Researcher: The surface our binder covers is a helical face, rich in alanine and serine and acidic at one end, together with neighbouring loops that carry a phenylalanine and several aspartates. It belongs to a Roadblock/LC7 domain protein from Teredinibacter turnerae, and the design is a 67-residue minibinder.

Target sequence: MKKIASDLIPIVEEHCKQLLQETSGVFTVVLATADGFDIASASIRGTDPAKIAAMSSSMMSICAAAADETHLGSTNGMTITSDKGLLYSTYIEINGLNYILCVIADSSVIQAQVIYRCNDLSKRLKFL

Starting binder sequence: SNNPPPGTPAGRAQASFRRFLLKARKRLRGLRRRILRAIREEGPNHSPRAALEHAEAALRIVNSLLS

Folding the sequences together gives this model.
Amino acid sequence: MKKIASDLIPIVEEHCKQLLQETSGVFTVVLATADGFDIASASIRGTDPAKIAAMSSSMMSICAAAADETHLGSTNGMTITSDKGLLYSTYIEINGLNYILCVIADSSVIQAQVIYRCNDLSKRLKFL
Amino acid sequence: SNNPPPGTPAGRAQASFRRFLLKARKRLRGLRRRILRAIREEGPNHSPRAALEHAEAALRIVNSLLS
């Protein structure tokens, strides 16, 4: 299992903070392993990143089952849209391993900007 | 039983939902197994406990819907 080196975690956390700061409406960013272990996070609300990581991992597994049942192929991510905001989770690749990037935002957010910023973060972390 | 007859639109929808639930259960059981292995290898901490709790909660819901 290729893990992000512990001395690189502050760098990853700074990238999470940048995504939070650059995307209007976003109030929580969590990076987790595919198995739901939180790696790094940034939040302007008192969010528990371990809870978000765990929930995203289980939900992504369920989404994969739904994608398989409906013949959509591999699951890239999921979006929860609600009256108070959205949650966007996507797989990103870091040094050849898949991680889950989860972003939570209020209703003012532009979803296309969340997707764009998550892709940008993924590119910045790809060869960490 | 409350099962709609096979071959009807409602019966086909129920069969599809059951197949989805079985696939979800398989994936969640795999996830739980990997979490338990990680706990054994690296010791318990907040992240592995939360991941285990959510995976098990999801499994309880899926199992209830399958019963």

How do the two fit together?

Modeller: The binder's first helix runs from the target's acidic D68 and E69, across I62, to the loop holding D35 and F37. Its second helix also meets that loop and covers target residues D48, A50, A54 and S58. All the structures and binding effects we discuss are computed, and none is measured in a laboratory. Each mutant is compared with the reference, meaning the best design so far.

Researcher: What does H54S do, in the binder's second helix?

Modeller: It ranks far higher and becomes the reference. The histidine rests against target A54 and M55. Serine gives up M55 but still touches A54, and it hydrogen bonds to both the A54 backbone and target S58. Its short side chain probably lets the helices sit close while placing a hydroxyl within reach of those partners.

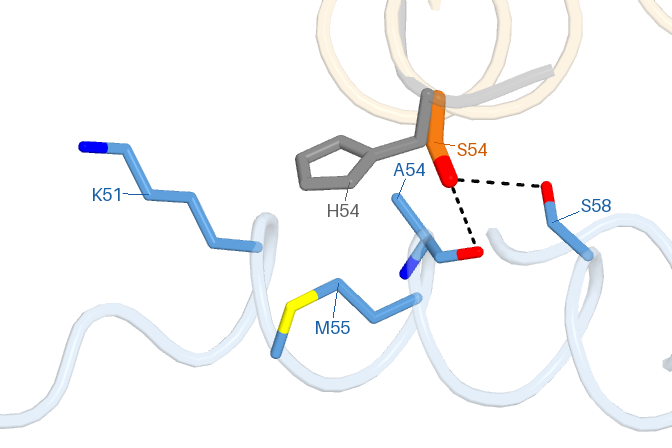
Binder mutation H54S beside target K51, A54, M55 and S58, with the old side chain gray, the new one orange and target residues blue. Throughout, dashed lines are the polar contacts of just the one model drawn; some don't hold up in repeat predictions, and the text doesn't count them.

Researcher: With that serine in place, what about A51G in the same helix?

Modeller: That is a large predicted loss. The alanine's methyl group lies against target F37, whereas the glycine mutant cannot be placed on the target with confidence. Losing a nonpolar contact and making the helix more flexible could both contribute, but there is no reliable structure to tell us.

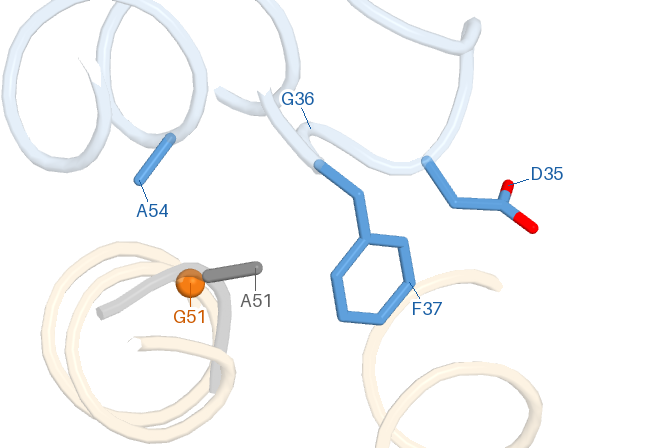
Binder mutation A51G, with target D35, G36, F37 and A54.

Researcher: And enlarging the alanine one turn along, with A55L?

Modeller: This mutant ranks far lower. Binder A55 makes a backbone hydrogen bond to target S58, a residue that leucine only grazes. Binder A51 also loses its contact with target F37, and binder S54 its bond to the target A54 backbone. The extra bulk seems to push the second helix out of position.

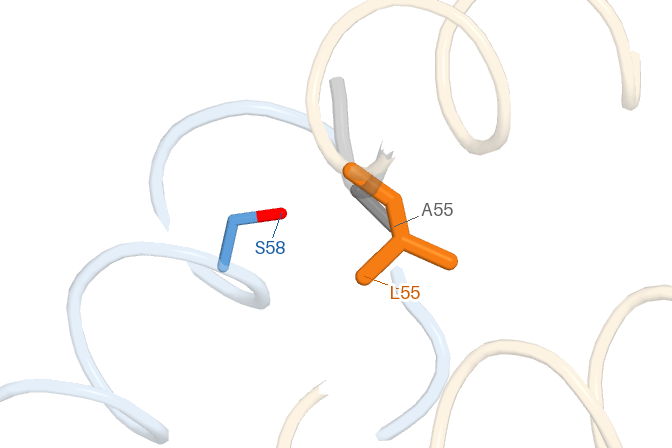
Binder mutation A55L beside target S58.

Researcher: How does the same substitution fare as A50L, also in the second helix?

Modeller: It is predicted to be tolerated, ranking about level, so the reference stays. The binder's alanine touches target A50, and leucine reaches K51 as well. Elsewhere, binder R19 gains packing against target E69. There appears to be room for leucine, though the added contacts bring no clear benefit.

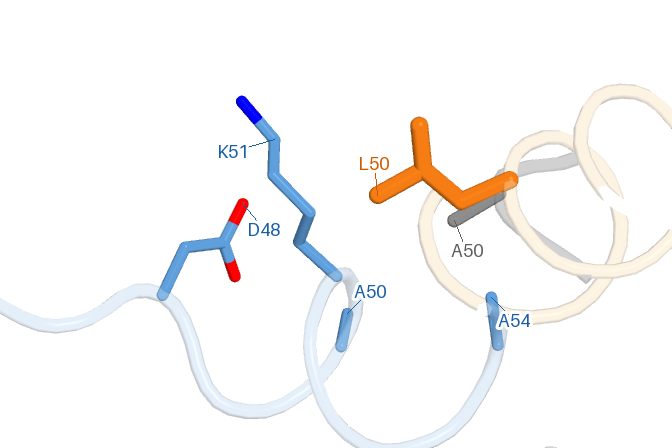
Binder mutation A50L, with target D48, A50, K51 and A54.

Researcher: In the first helix, what happens with R27Q?

Modeller: The mutant is predicted to bind more weakly. Arginine stretches across target S61, A64 and A65, while glutamine reaches only S61. An arginine offers a long hydrocarbon stem as well as a charge, and covering those two alanines may be part of its value here.

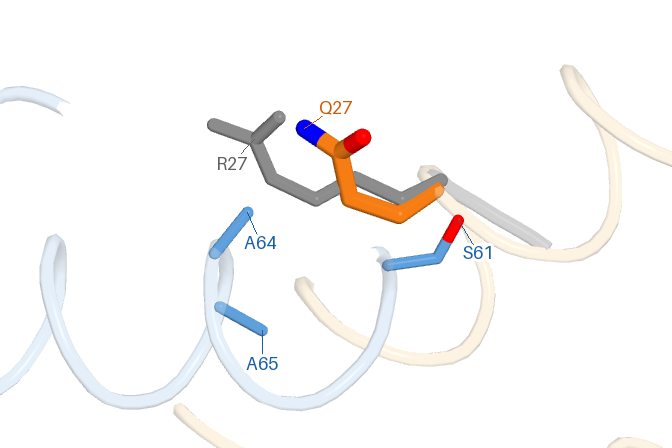
Binder mutation R27Q beside target S61, A64 and A65.

Researcher: What about E42Y, farther along that helix?

Modeller: The ranking is essentially unchanged, and the reference keeps its glutamate. That residue forms a salt bridge with target K3, which tyrosine hardly contacts. This suggests that the charge pair contributes little, as is common for salt bridges exposed to water.

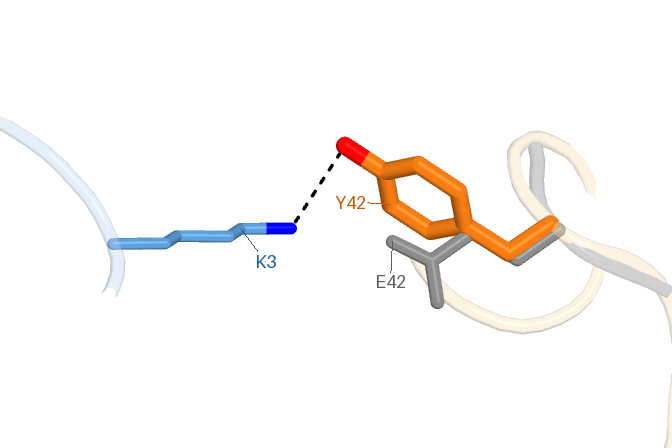
Binder mutation E42Y next to target K3.

Researcher: How does K23H, in the first helix, compare?

Modeller: It ranks lower. Lysine lies along target A65 and D68 and forms salt bridges with D68 and E69. Histidine, shorter and mostly uncharged, retains only the A65 contact. Binder R27 picks up a salt bridge to D68, but apparently that does not make up for the lysine.

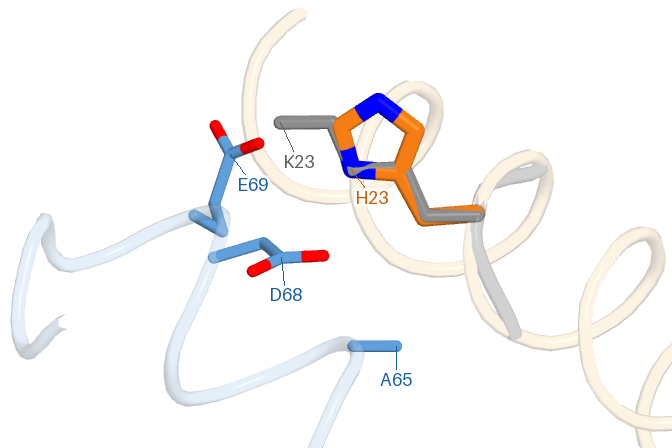
Binder mutation K23H, with target A65, D68 and E69.

Researcher: Back in the second helix, what does S54F give?

Modeller: A far poorer predicted binder. Phenylalanine sits against target A54 and M55, as the original histidine does, and the serine's hydrogen bonds to the A54 backbone and S58 disappear. Both ring side chains fall well behind serine, which points to a site suited to a small hydrogen-bonding residue. These variants do not separate the effect of size from that of the hydroxyl.

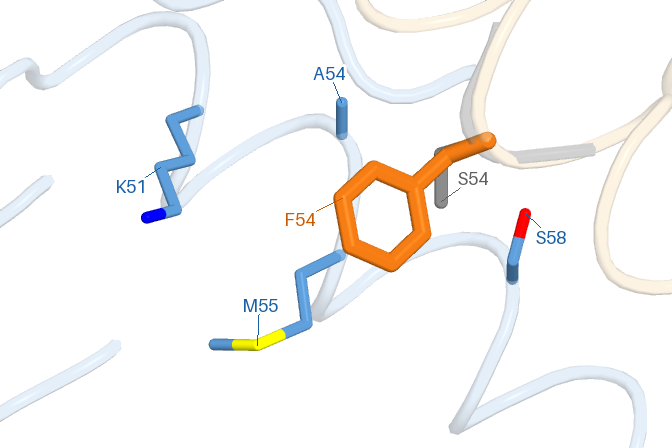
Binder mutation S54F among target K51, A54, M55 and S58.

Researcher: And E42D, which shortens an acidic side chain in the first helix?

Modeller: It ranks about the same and is not carried forward. Aspartate preserves the glutamate's salt bridge with target K3. Since aspartate with the bridge and tyrosine without it both match the reference, this position looks permissive.

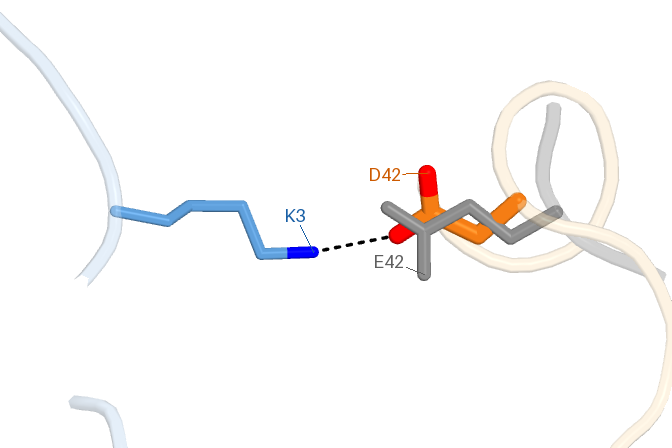
Binder mutation E42D next to target K3.

Researcher: What does an aromatic ring do in the first helix, with R27F?

Modeller: It is predicted to be severely damaging. Phenylalanine touches target S61, A64 and A65, just as arginine does, so the contacts do not explain the loss. Arginine's flexibility or its charge near the target's acidic patch may matter, but that is conjecture.

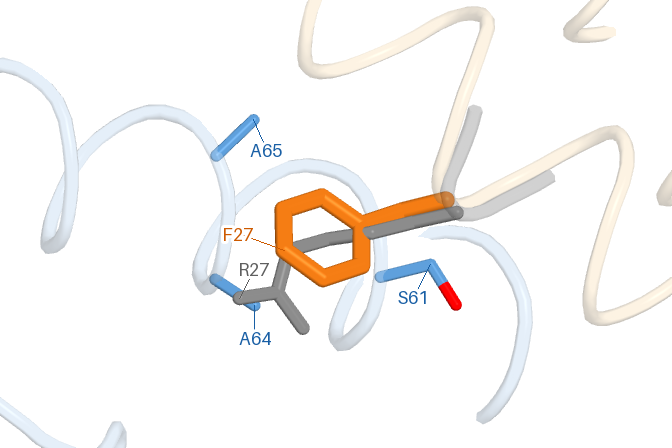
Binder mutation R27F beside target S61, A64 and A65.

Researcher: What follows from R34G in the same helix?

Modeller: A predicted loss. Arginine leans against D35 in the target's loop and forms a salt bridge with it, while glycine leaves almost no contact. The missing charge pair is a plausible cause, although glycine's low preference for helices could add to the cost.

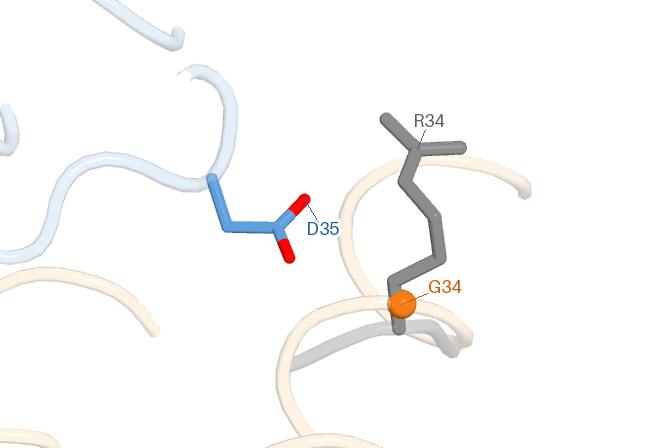
Binder mutation R34G next to target D35.

Researcher: How does R27M fare?

Modeller: It ranks lower than the reference. Like glutamine, methionine keeps target S61 but loses A64 and A65, so a flexible, nonpolar chain seems insufficient. Taken with the phenylalanine result, this suggests that the site suits arginine's combination of reach, flexibility and positive charge.

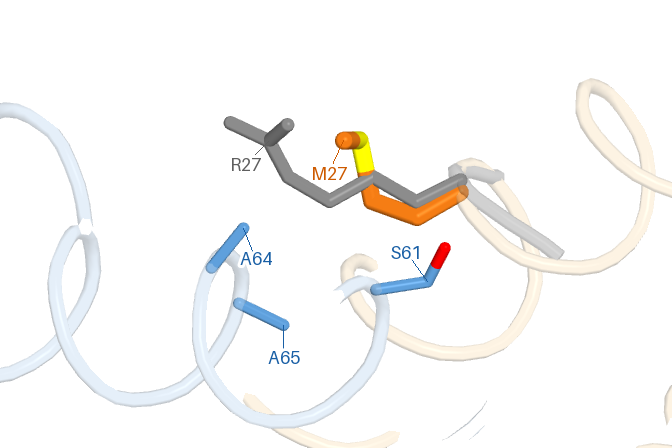
Binder mutation R27M, with target S61, A64 and A65.

Researcher: What about A58Y, in the binder's second helix?

Modeller: That mutant is a poorer predicted binder. Alanine only brushes target I62, whereas tyrosine lies against S58, M59 and I62. The added contacts do not account for the drop. Perhaps fitting a large ring between the helices costs more than its packing returns.

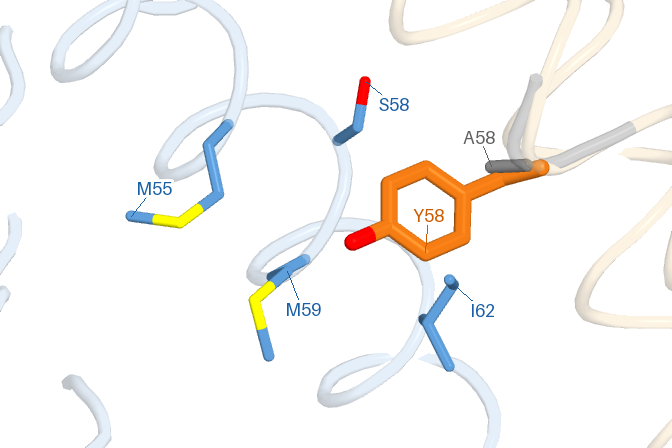
Binder mutation A58Y among target M55, S58, M59 and I62.

Researcher: And S16N, early in the first helix?

Modeller: It is predicted to bind more weakly. Serine donates a hydrogen bond to target E69, which asparagine scarcely touches, and binder F20 loses its contact with E69 too. Asparagine can donate hydrogen bonds, but its geometry apparently suits this spot less well.

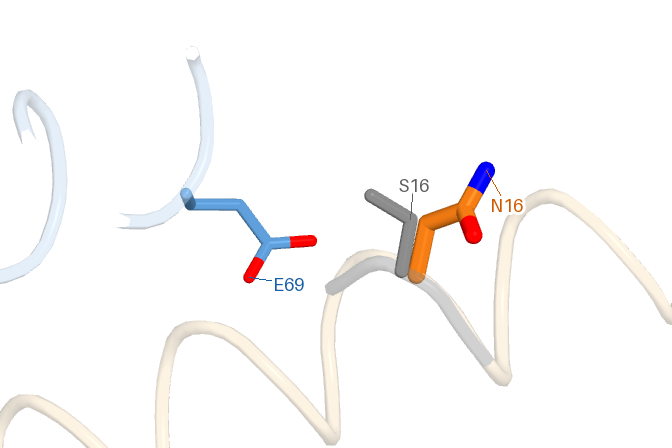
Binder mutation S16N next to target E69.

Researcher: What does P48K do, near the start of the second helix?

Modeller: It is a predicted gain, and this mutant, which also carries H54S, becomes the reference. In the previous reference, proline makes only glancing contact with target F37. Lysine settles against that residue, and binder H46 gains packing against target D48. No new salt bridge appears, so the benefit may come from lysine's hydrocarbon stem meeting the ring, or from the backbone adjusting once proline is gone.

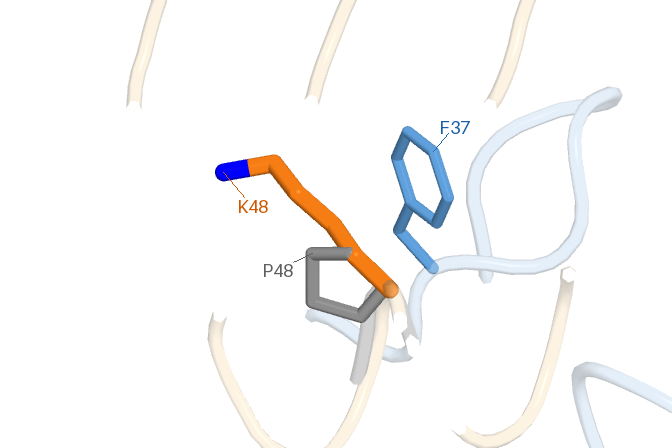
Binder mutation P48K beside target F37.

Researcher: On that reference, how does A51W turn out?

Modeller: It ranks far lower. Alanine fits against target F37, but with tryptophan there is no dependable prediction of how the binder sits. The large ring probably has no room. With glycine also a large predicted loss, the position appears to need something close to the size of a methyl group.

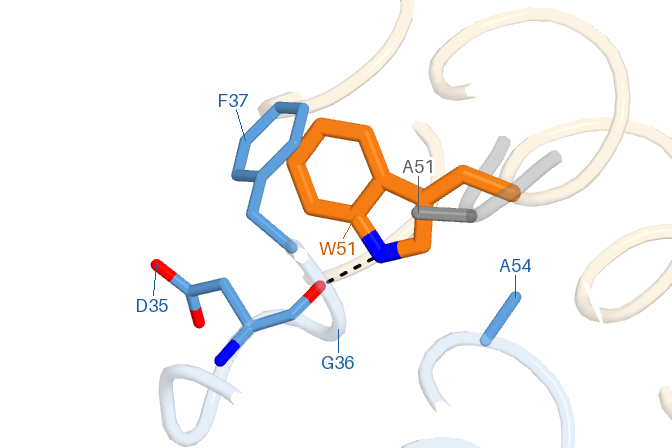
Binder mutation A51W, with target D35, G36, F37 and A54.

Researcher: What about R19V in the first helix?

Modeller: It is predicted to be damaging. Arginine runs alongside target E69 and forms a salt bridge with it, while the short, uncharged valine hardly reaches it. Losing that pairing is the likely cause, and valine's branched side chain is also less suited to a helix.

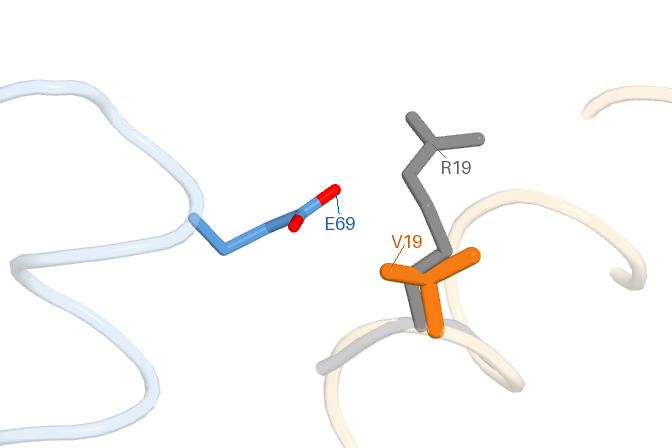
Binder mutation R19V next to target E69.

Researcher: Which design is best overall?

Modeller: The one carrying H54S and P48K, which ranks far higher than the starting design and has a confidently predicted interface.

Final binder sequence: SNNPPPGTPAGRAQASFRRFLLKARKRLRGLRRRILRAIREEGPNHSKRAALESAEAALRIVNSLLS

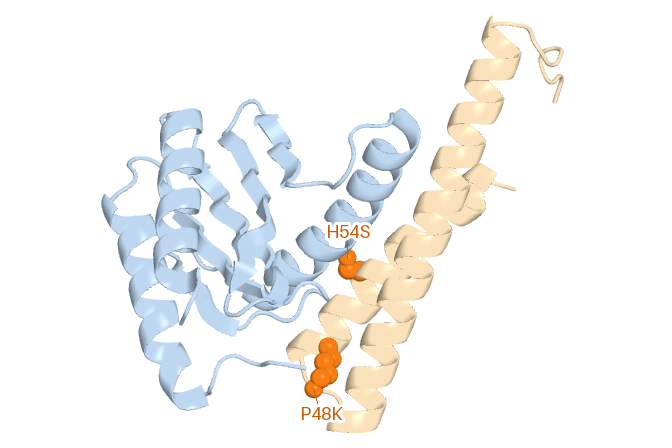
The whole final complex, with the target pale blue, the binder pale orange and the side chains changed by H54S and P48K as orange spheres.

Researcher: So what does this target want from a binder?

Modeller: Along the binder's first helix, the predictions favor long, positively charged side chains: R19 and K23 at the target's acidic D68 and E69 patch, R27 across target S61, A64 and A65, and R34 at target D35. They also favor serine at binder position 16 to hydrogen bond with E69. Binder F20 and L28 cover target I62, and binder I35 and A38 meet target F37, although no mutation tests those nonpolar contacts.

Along the second helix, they favor a close fit by small residues: alanine at binder positions 51 and 55, and serine at 54 to bond with the target's A54 backbone and S58. Lysine is preferred to proline at binder position 48, beside target F37, while positions 42 and 50 tolerate the substitutions tried. The changes to avoid, by these predictions, are bulky side chains at binder positions 51, 54, 55 and 58, glycine at 51 or 34, and shorter, uncharged replacements for the first helix's basic interface residues.